Editing a helical minibinder against ribosomal protein S12

The target is 40S ribosomal protein S12 from Naegleria, and the binder is a 79-residue minibinder.

Target sequence: MSNVEAVEQLVQEPKEELNLNTAIKRVLKTASANRAVARGLREVCRTLAKDKAQLCVLADDCDKDQYKKLIKAFCAFKKVDLLEVPSKRQLGEWVGLAKYDKQMRTRRVQKCAVAVITDLSGFGEDQEDALNFVLKHLGKSE

Starting binder sequence: DDEKEKKEIKEYFKYFYEFFTEPIKDYEDNEEIREIKREFNKVKDLFKKYIEDIEIAKYALNESMELIVELLDIVDELQ

The two are predicted to dock like this:
Amino acid sequence: MSNVEAVEQLVQEPKEELNLNTAIKRVLKTASANRAVARGLREVCRTLAKDKAQLCVLADDCDKDQYKKLIKAFCAFKKVDLLEVPSKRQLGEWVGLAKYDKQMRTRRVQKCAVAVITDLSGFGEDQEDALNFVLKHLGKSE
Amino acid sequence: DDEKEKKEIKEYFKYFYEFFTEPIKDYEDNEEIREIKREFNKVKDLFKKYIEDIEIAKYALNESMELIVELLDIVDELQ
Repeated sequence: MSNVEAVEQLVQEPKEELNLNTAIKRVLKTASANRAVARGLREVCRTLAKDKAQLCVLADDCDKDQYKKLIKAFCAFKKVDLLEVPSKRQLGEWVGLAKYDKQMRTRRVQKCAVAVITDLSGFGEDQEDALNFVLKHLGKSE
Repeated sequence: DDEKEKKEIKEYFKYFYEFFTEPIKDYEDNEEIREIKREFNKVKDLFKKYIEDIEIAKYALNESMELIVELLDIVDELQ
């Protein structure tokens, strides 16, 4: 029996690693690895206006309420699902705007207030549960 | 149903309108921005005149989105 299997048996779930926040993180990291993310207010709005957005993510700590209202309205009109996350720093890291040093420590994170996923088709089976978790929560709210 | 959709369209236009009527605090007006705002006023008048025609109202909303994208492009270039 491997050490990994023994550790998993000792850590009796709950499966807290798959909740809404961790599912969004995994979805964003996967989409970013697939180069299917547009980042920042201008690119996000352009993507939404061109009907190329499949999911939008907005940071709650964005200090410009005018921009948050705009994004919410664009998503509502285009019927694009919108998820909110707590932090611009976390969103920036999750969408690939982090730089790391040789020890893989975070050297710098560019904050990101808003991002869109343009293509959800590149999810393998190991990330499909996270995507399904997110889609289930969004579908039930509609 | 048509009444729910009309209510939603009015709400979306309210948010687009608020974006144009509240000052963008980081940037001063210039002639390009003023021209975009003038085009938005034409779209606003179209929306108000034809709100009962849902297809024309949707057209006006799409035009408003494109004008907002144009405004954001100009604002980013001014930095």

The binder lays two of its helices, helix 1 and helix 3, across a helical face of the target. The middle of that face is greasy: target L70, A73, F74, A76 and F77. Target L41, R42, C45, R46 and A49 form a second strip, where arginines sit beside small and greasy residues. In the starting design, binder Y12, Y15, F16 and F19 on helix 1 and L61, M65, I68, V69 and L72 on helix 3 cover the greasy parts, while binder D73 and D76 pair with the target's arginines. Everything said here about structure and binding is computed; nothing has been measured in a laboratory. Each step edits the current lead, and its edits are kept only if the result is predicted to bind better.

Step 1. The edits are F to L at position 19 and L to W at position 72. F19, on helix 1, packs against target Q66, Y67 and L70; L72, on helix 3, sits against L41, R42 and C45. This variant is predicted to bind the target less tightly than the current lead, so neither edit is kept. L19 holds only L70, and W72 leaves R42 and C45 to reach L41, Q66 and L70. The smaller side chain at 19 probably covers less of the target.

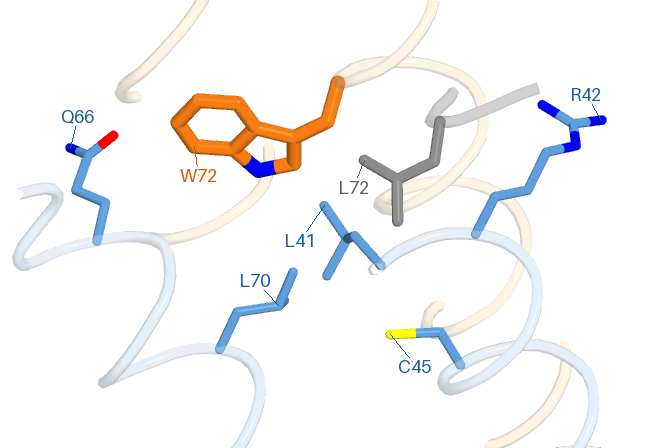
Close-up of the L to W edit at position 72, with the old side chain gray, the new one orange, and target L41, R42, C45, Q66 and L70 blue. Each close-up shows one of several predicted models, with close polar atoms joined by dashes; the text counts only contacts that most of the models share.

Step 2. The edits are E to K at position 18 and L to I at position 72. E18, on helix 1, only grazes target Q66, and L72 packs on L41, R42 and C45. The edited binder is expected to associate with the target less readily than the current lead, which stays as it was. K18 makes no lasting contact, and I72 keeps L41 alone. The lost packing at 72 is a likely contributor, though the pair was not separated.

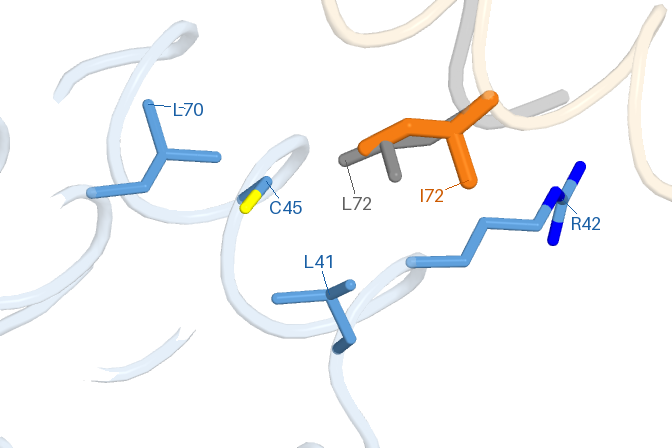
Close-up of the L to I edit at position 72, with target L41, R42, C45 and L70.

Step 3. Three edits come together: F to H at position 16, N to A at position 62 and D to N at position 76. F16 packs on target L70, A73 and F74; N62 packs on F77 and hydrogen-bonds to K78; D76 forms a salt bridge with R42. Predicted binding is greatly reduced, tentatively, and the lead is unchanged. The model no longer places the binder with confidence, so there are no new contacts to read. A polar histidine in a greasy pocket may be part of the trouble, but the trio can't be untangled.

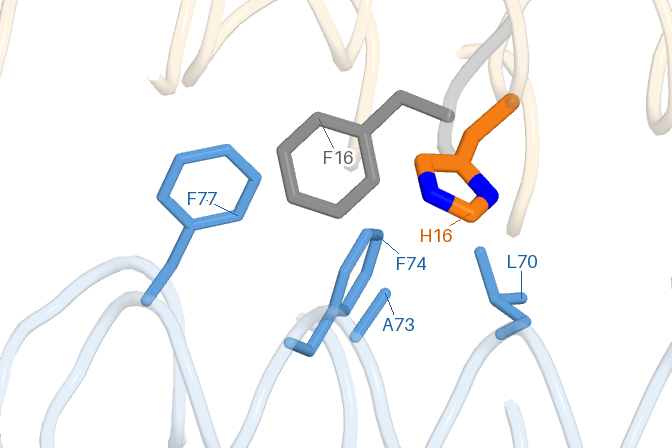
Close-up of the F to H edit at position 16, with target L70, A73, F74 and F77.

Step 4. The edits are F to V at position 19 and K to T at position 58. F19 again starts on target Q66, Y67 and L70, while K58, on helix 3, just brushes F77. The modelled interface is plausibly less stable than the lead's, and both edits are dropped. V19 touches only L70, although T58 now packs on F77. Valine is probably too small to replace the phenylalanine ring.

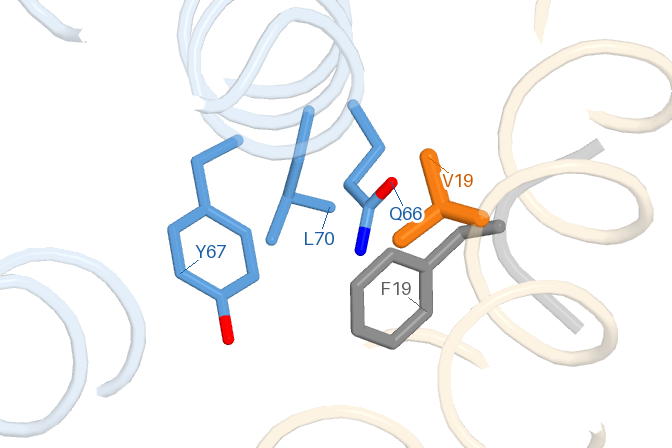
Close-up of the F to V edit at position 19, with target Q66, Y67 and L70.

Step 5. The edits are N to W at position 62 and D to Q at position 76. N62 packs on target F77 and hydrogen-bonds to K78; D76 has its salt bridge with R42. Predicted affinity for the target holds steady, and the lead stays in place. W62 makes only slight contact with A49, F77 and K78, and Q76 little more with R42. The contacts look poorer, so they don't explain why the prediction holds.

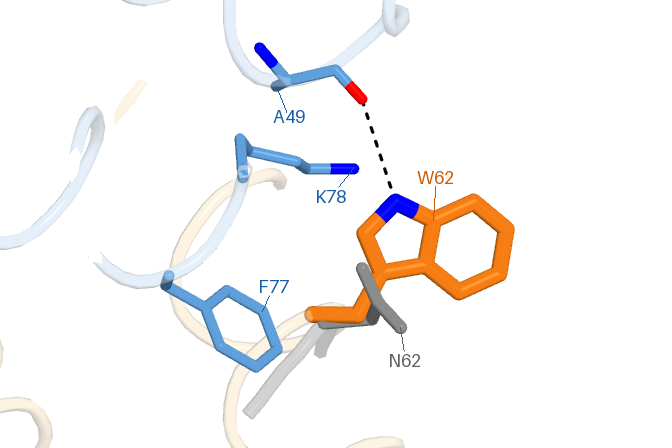
Close-up of the N to W edit at position 62, with target A49, F77 and K78.

Step 6. The edits are Y to F at position 12 and I to T at position 24. Y12, on helix 1, packs on target A76 and F77; I24, in the loop after that helix, has no lasting contact. The two edits may leave the binder about as potent as the current lead, by prediction, so they are not carried forward. F12 keeps A76 and F77 and adds A73, while unedited Y15 gains hydrogen bonds to the backbone of Q66 and L70. The tyrosine's hydroxyl is probably not needed at 12.

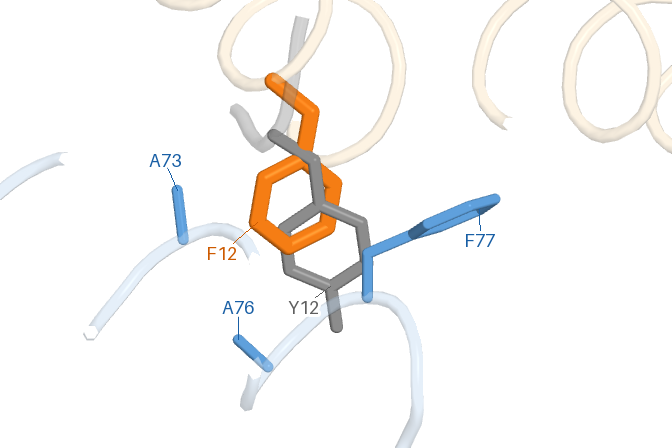
Close-up of the Y to F edit at position 12, with target A73, A76 and F77.

Step 7. The edits are E to Q at position 22 and N to E at position 62. E22, in the loop, packs on target Q66; N62 packs on F77 and hydrogen-bonds to K78. This variant is predicted to bind the target more tightly than the current lead, and it becomes the new lead with both edits. Q22 still packs on Q66, and E62 keeps F77 while forming a salt bridge with K78. The added negative charge facing a lysine is a likely help, though the edits share the credit.

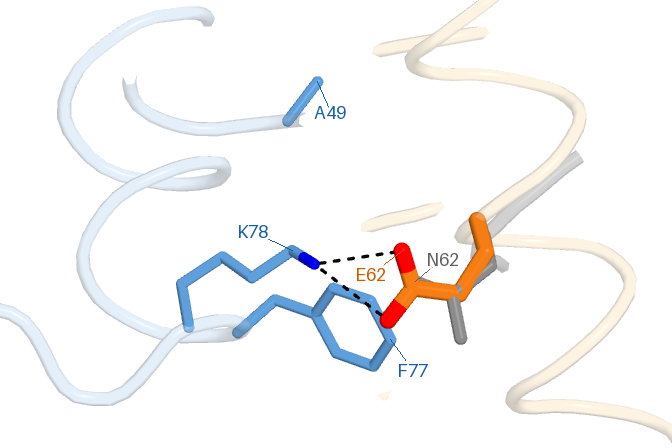
Close-up of the N to E edit at position 62, with target A49, F77 and K78.

Step 8. The edits are Y to F at position 12 and Q to M at position 22. In the lead, Y12 packs on target A73, A76 and F77, and Q22 on Q66. The edited binder is predicted to associate less readily than the lead, which is kept. F12 retains A76 and F77 but not A73, and M22 still lies on Q66. Since the same change at 12 was neutral in step 6, methionine is the likelier problem, perhaps because it can't answer a polar glutamine in kind.

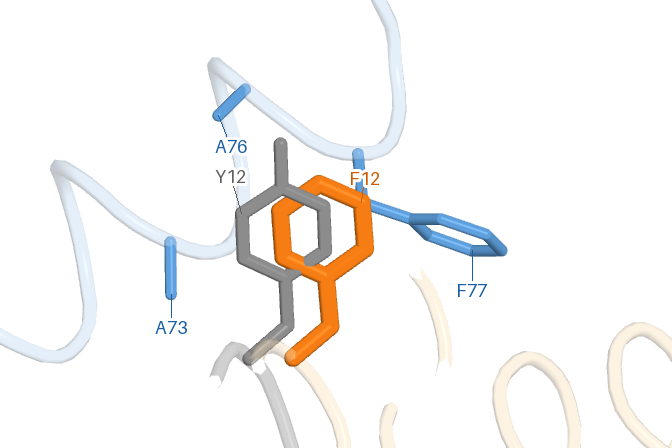
Close-up of the Y to F edit at position 12 in the newer lead, with target A73, A76 and F77.

Step 9. The edits are K to R at position 58 and V to L at position 69. K58 packs on target F77, and V69, on helix 3, on C45 and R46. Predicted binding is reduced, tentatively, and neither edit is kept. R58 still packs on F77, and L69 holds C45 and R46 while adding A49; unedited D73 no longer packs on R42. The larger leucine may crowd this spot, but the contacts alone don't settle it.

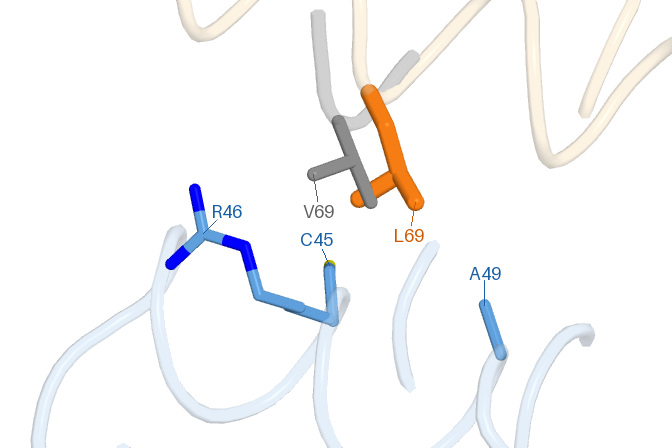
Close-up of the V to L edit at position 69, with target C45, R46 and A49.

Step 10. The edits are Y to I at position 12 and L to I at position 61. Y12 packs on target A73, A76 and F77, and L61, on helix 3, on F77. The modelled interface is plausibly more stable than before, and both edits join the lead. I12 keeps A76 and F77, I61 keeps F77, and unedited E8 gains a salt bridge with K79. Greasy isoleucines suit this greasy patch, and the new charge pair may also help; the two edits are not separated.

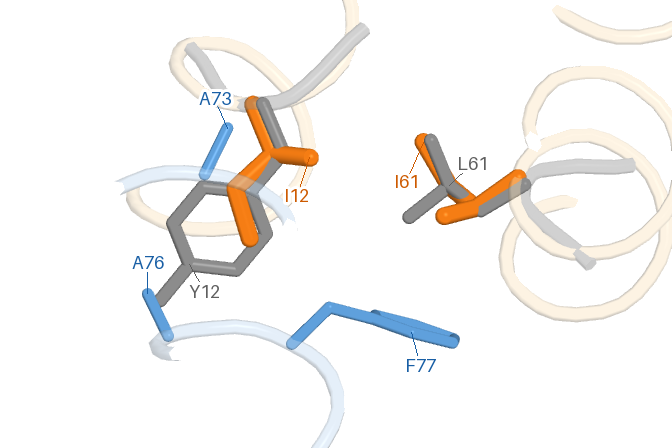
Close-up of the Y to I edit at position 12 and the L to I edit at position 61, with target A73, A76 and F77.

Step 11. The edits are F to W at position 19, E to K at position 55 and D to H at position 76. F19 now packs only on target L70, E55 has no steady contact, and D76 pairs with R42. Predicted affinity for the target goes down sharply, and the lead stands. W19 packs on L41, Y67 and L70, while K55 and H76 make no lasting contact. Losing the salt bridge at 76 may hurt, but any of the three could be responsible.

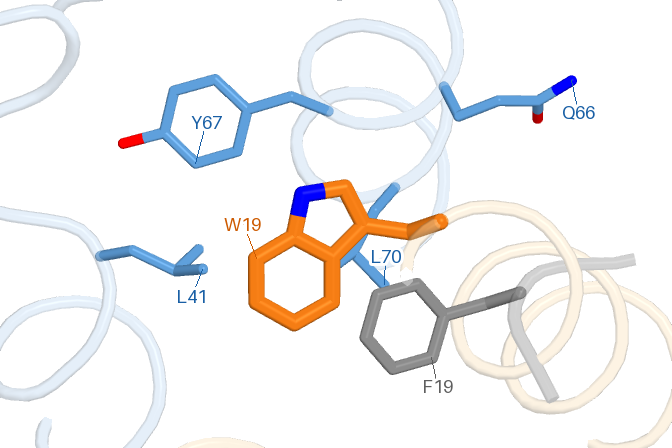
Close-up of the F to W edit at position 19, with target L41, Q66, Y67 and L70.

Step 12. The edits are E to A at position 32, E to K at position 66 and D to H at position 76. E32, on helix 2, touches nothing on the target; E66 barely meets A49; D76 pairs with R42. Together they may render the binder more potent than the current lead, by prediction, and all three are carried forward. H76 packs on R42 without the salt bridge, A32 and K66 have no steady contact, and F19 regains packing on Y67. These contacts don't clearly explain the gain.

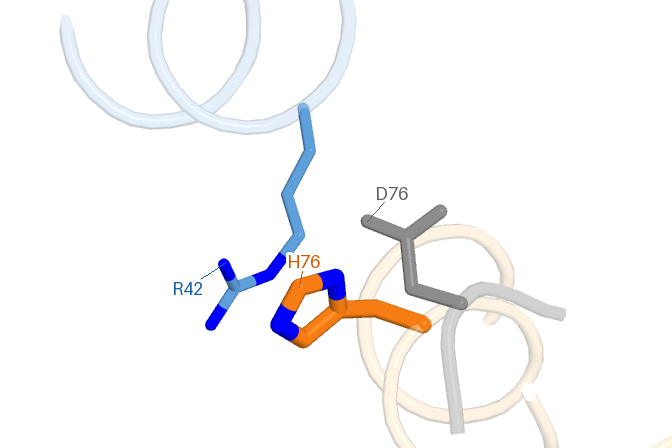
Close-up of the D to H edit at position 76, with target R42.

Step 13. The edits are E to R at position 8 and Y to H at position 17. E8, on helix 1, has a salt bridge with target K79; Y17 has no steady contact. This variant is predicted to bind about as tightly as the current lead, which stays. R8 hydrogen-bonds to the backbone of A76 but sits near the like charge of K79, and H17 touches nothing. The new hydrogen bond may offset the lost charge pair.

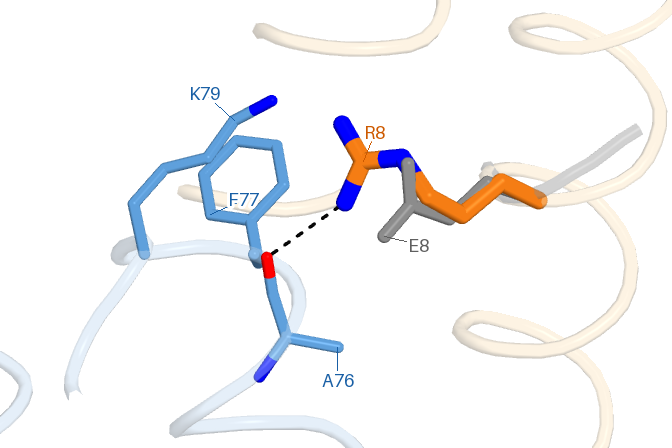
Close-up of the E to R edit at position 8, with target A76, F77 and K79.

Step 14. The edits are Q to E at position 22 and K to R at position 58. Q22 packs on target Q66 and K58 on F77. The edited binder is expected to associate with the target as readily as the lead, and neither edit is kept. Both new side chains hold the same partners, though E8 loses its salt bridge with K79 and F19 its packing on Y67. Arginine keeps lysine's positive charge, which probably makes 58 an easy swap.

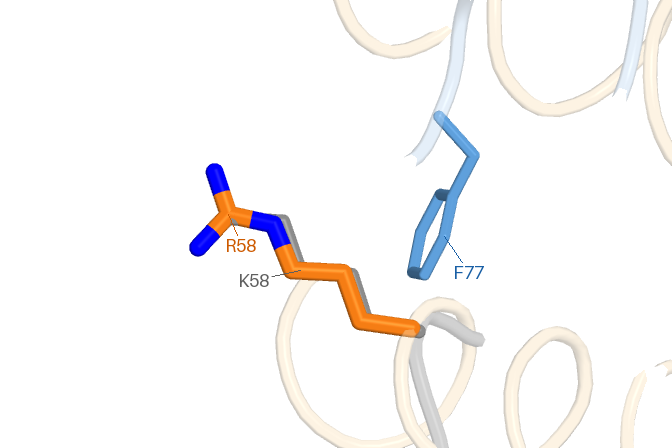
Close-up of the K to R edit at position 58, with target F77.

Step 15. The edits are E to R at position 8 and F to W at position 19. E8 pairs with target K79, and F19 packs on Y67 and L70. Predicted binding is reduced, tentatively, and the lead is unchanged. R8 again bonds to the backbone of A76 near K79, and W19 packs on Q66 and L70 but loses Y67. Position 8 took arginine without loss in step 13, so the bulkier tryptophan is the likelier cause.

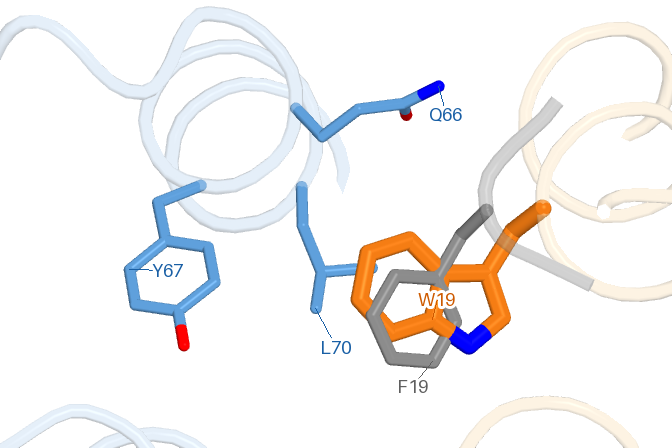
Close-up of the F to W edit at position 19, made alongside the arginine at position 8, with target Q66, Y67 and L70.

Step 16. The edits are E to T at position 8 and I to Y at position 68. E8 pairs with target K79; I68, on helix 3, packs on L70 and F74. The modelled interface is plausibly far less stable than the lead's, and both edits are dropped. The binder's placement becomes too uncertain for its contacts to be read. A bulkier, partly polar tyrosine may fit poorly between greasy neighbors, though threonine's share is unknown.

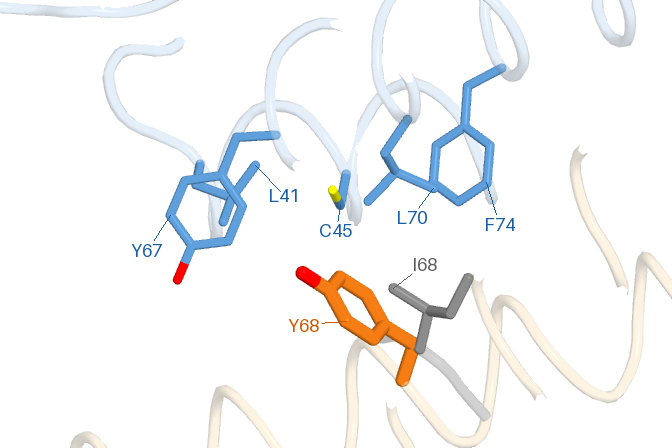
Close-up of the I to Y edit at position 68, with target L41, C45, Y67, L70 and F74.

Step 17. The edits are F to W at position 19 and Q to E at position 22. F19 packs on target Y67 and L70, and Q22 on Q66. Predicted affinity for the target drops steeply, and the lead remains. W19 touches Q66, Y67 and L70, but E22 loses its steady contact and E18 its salt bridge with K69. Glutamate at 22 was neutral in step 14, so the larger tryptophan, or the combination, is suspect.

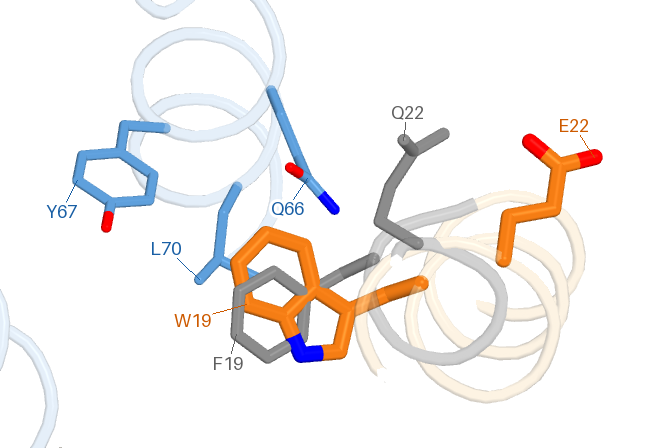
Close-up of the F to W edit at position 19 and the Q to E edit at position 22, with target Q66, Y67 and L70.

Step 18. The edits are M to W at position 65 and H to R at position 76. M65, on helix 3, packs on target A49, F74, F77 and K78; H76 packs on R42. The pair may render the binder far less potent than the current lead, by prediction, and is not kept. No reliable placement emerges, so the new contacts are unknown. Tryptophan's bulk in a crowded spot is one plausible cause; arginine facing R42 is another.

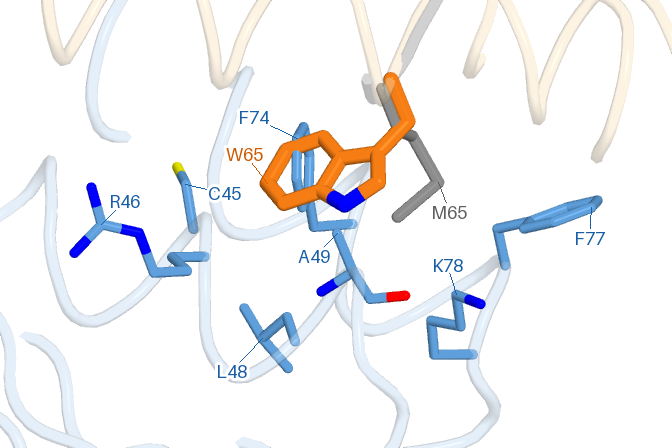
Close-up of the M to W edit at position 65, laid onto the earlier design's pose, with target C45, R46, L48, A49, F74, F77 and K78.

Step 19. The edits are F to M at position 19 and Q to T at position 22. F19 packs on target Y67 and L70, and Q22 on Q66. This variant is predicted to bind less tightly than the current lead, so the lead stands. M19 packs on Q66 and L70 but not Y67, T22 adds a hydrogen bond to Q66, and E18 loses its salt bridge with K69. Methionine lacks the aromatic ring, which may matter beside Y67.

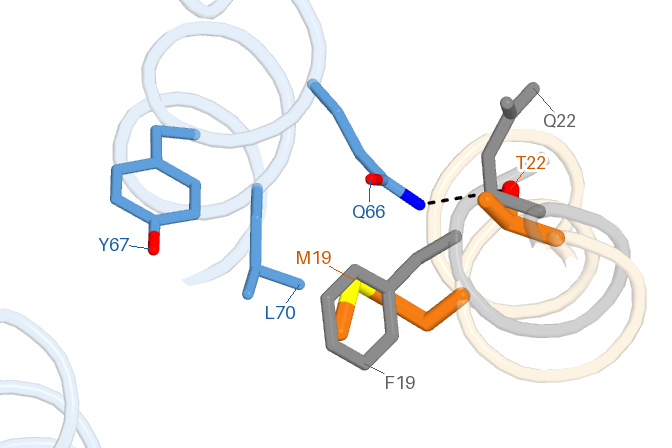
Close-up of the F to M edit at position 19 and the Q to T edit at position 22, with target Q66, Y67 and L70.

The best design overall is the lead set in step 12. It carries I12, Q22, A32, I61, E62, K66 and H76, and is predicted to bind far better than the starting design.

Final binder sequence: DDEKEKKEIKEIFKYFYEFFTQPIKDYEDNEAIREIKREFNKVKDLFKKYIEDIEIAKYAIEESMKLIVELLDIVHELQ

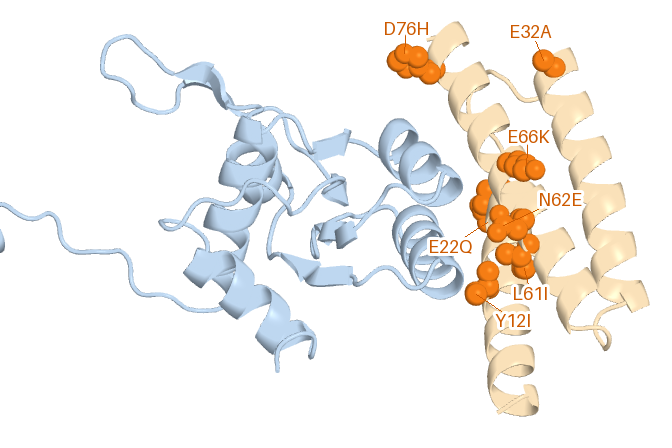
The whole final complex, with the target pale blue, the binder pale orange, and the side chains that differ from the start shown as orange spheres.

What this target wants from a binder is, first, a well-fitted greasy core. The predictions favor phenylalanine at binder position 19, over target Y67 and L70: leucine, valine, methionine and tryptophan all appear only in variants predicted to be weaker, though always with other edits. Positions 12 and 61 do well with isoleucine beside target F77, and 12 also tolerates phenylalanine. F16, M65, I68, V69 and L72 are best left alone, since every variant that changes one of them is predicted to be worse; again, none was changed singly.

Around that core, the target's basic residues favor acids on the binder. E62 facing K78 belongs to a predicted improvement, and D73, never edited, pairs with R42 and R46. E18 pairs with K69 in the final model, and lysine there appears only in a weaker variant. Not every charge pair is essential: arginine replaces E8 with little predicted change, and position 76 accepts glutamine or histidine in some combinations. At position 22, glutamine or glutamate seems a safer partner for Q66 than methionine or threonine, and position 58 takes lysine or arginine. The things to avoid are oversized or polar side chains in the greasy core, and undersized ones at position 19.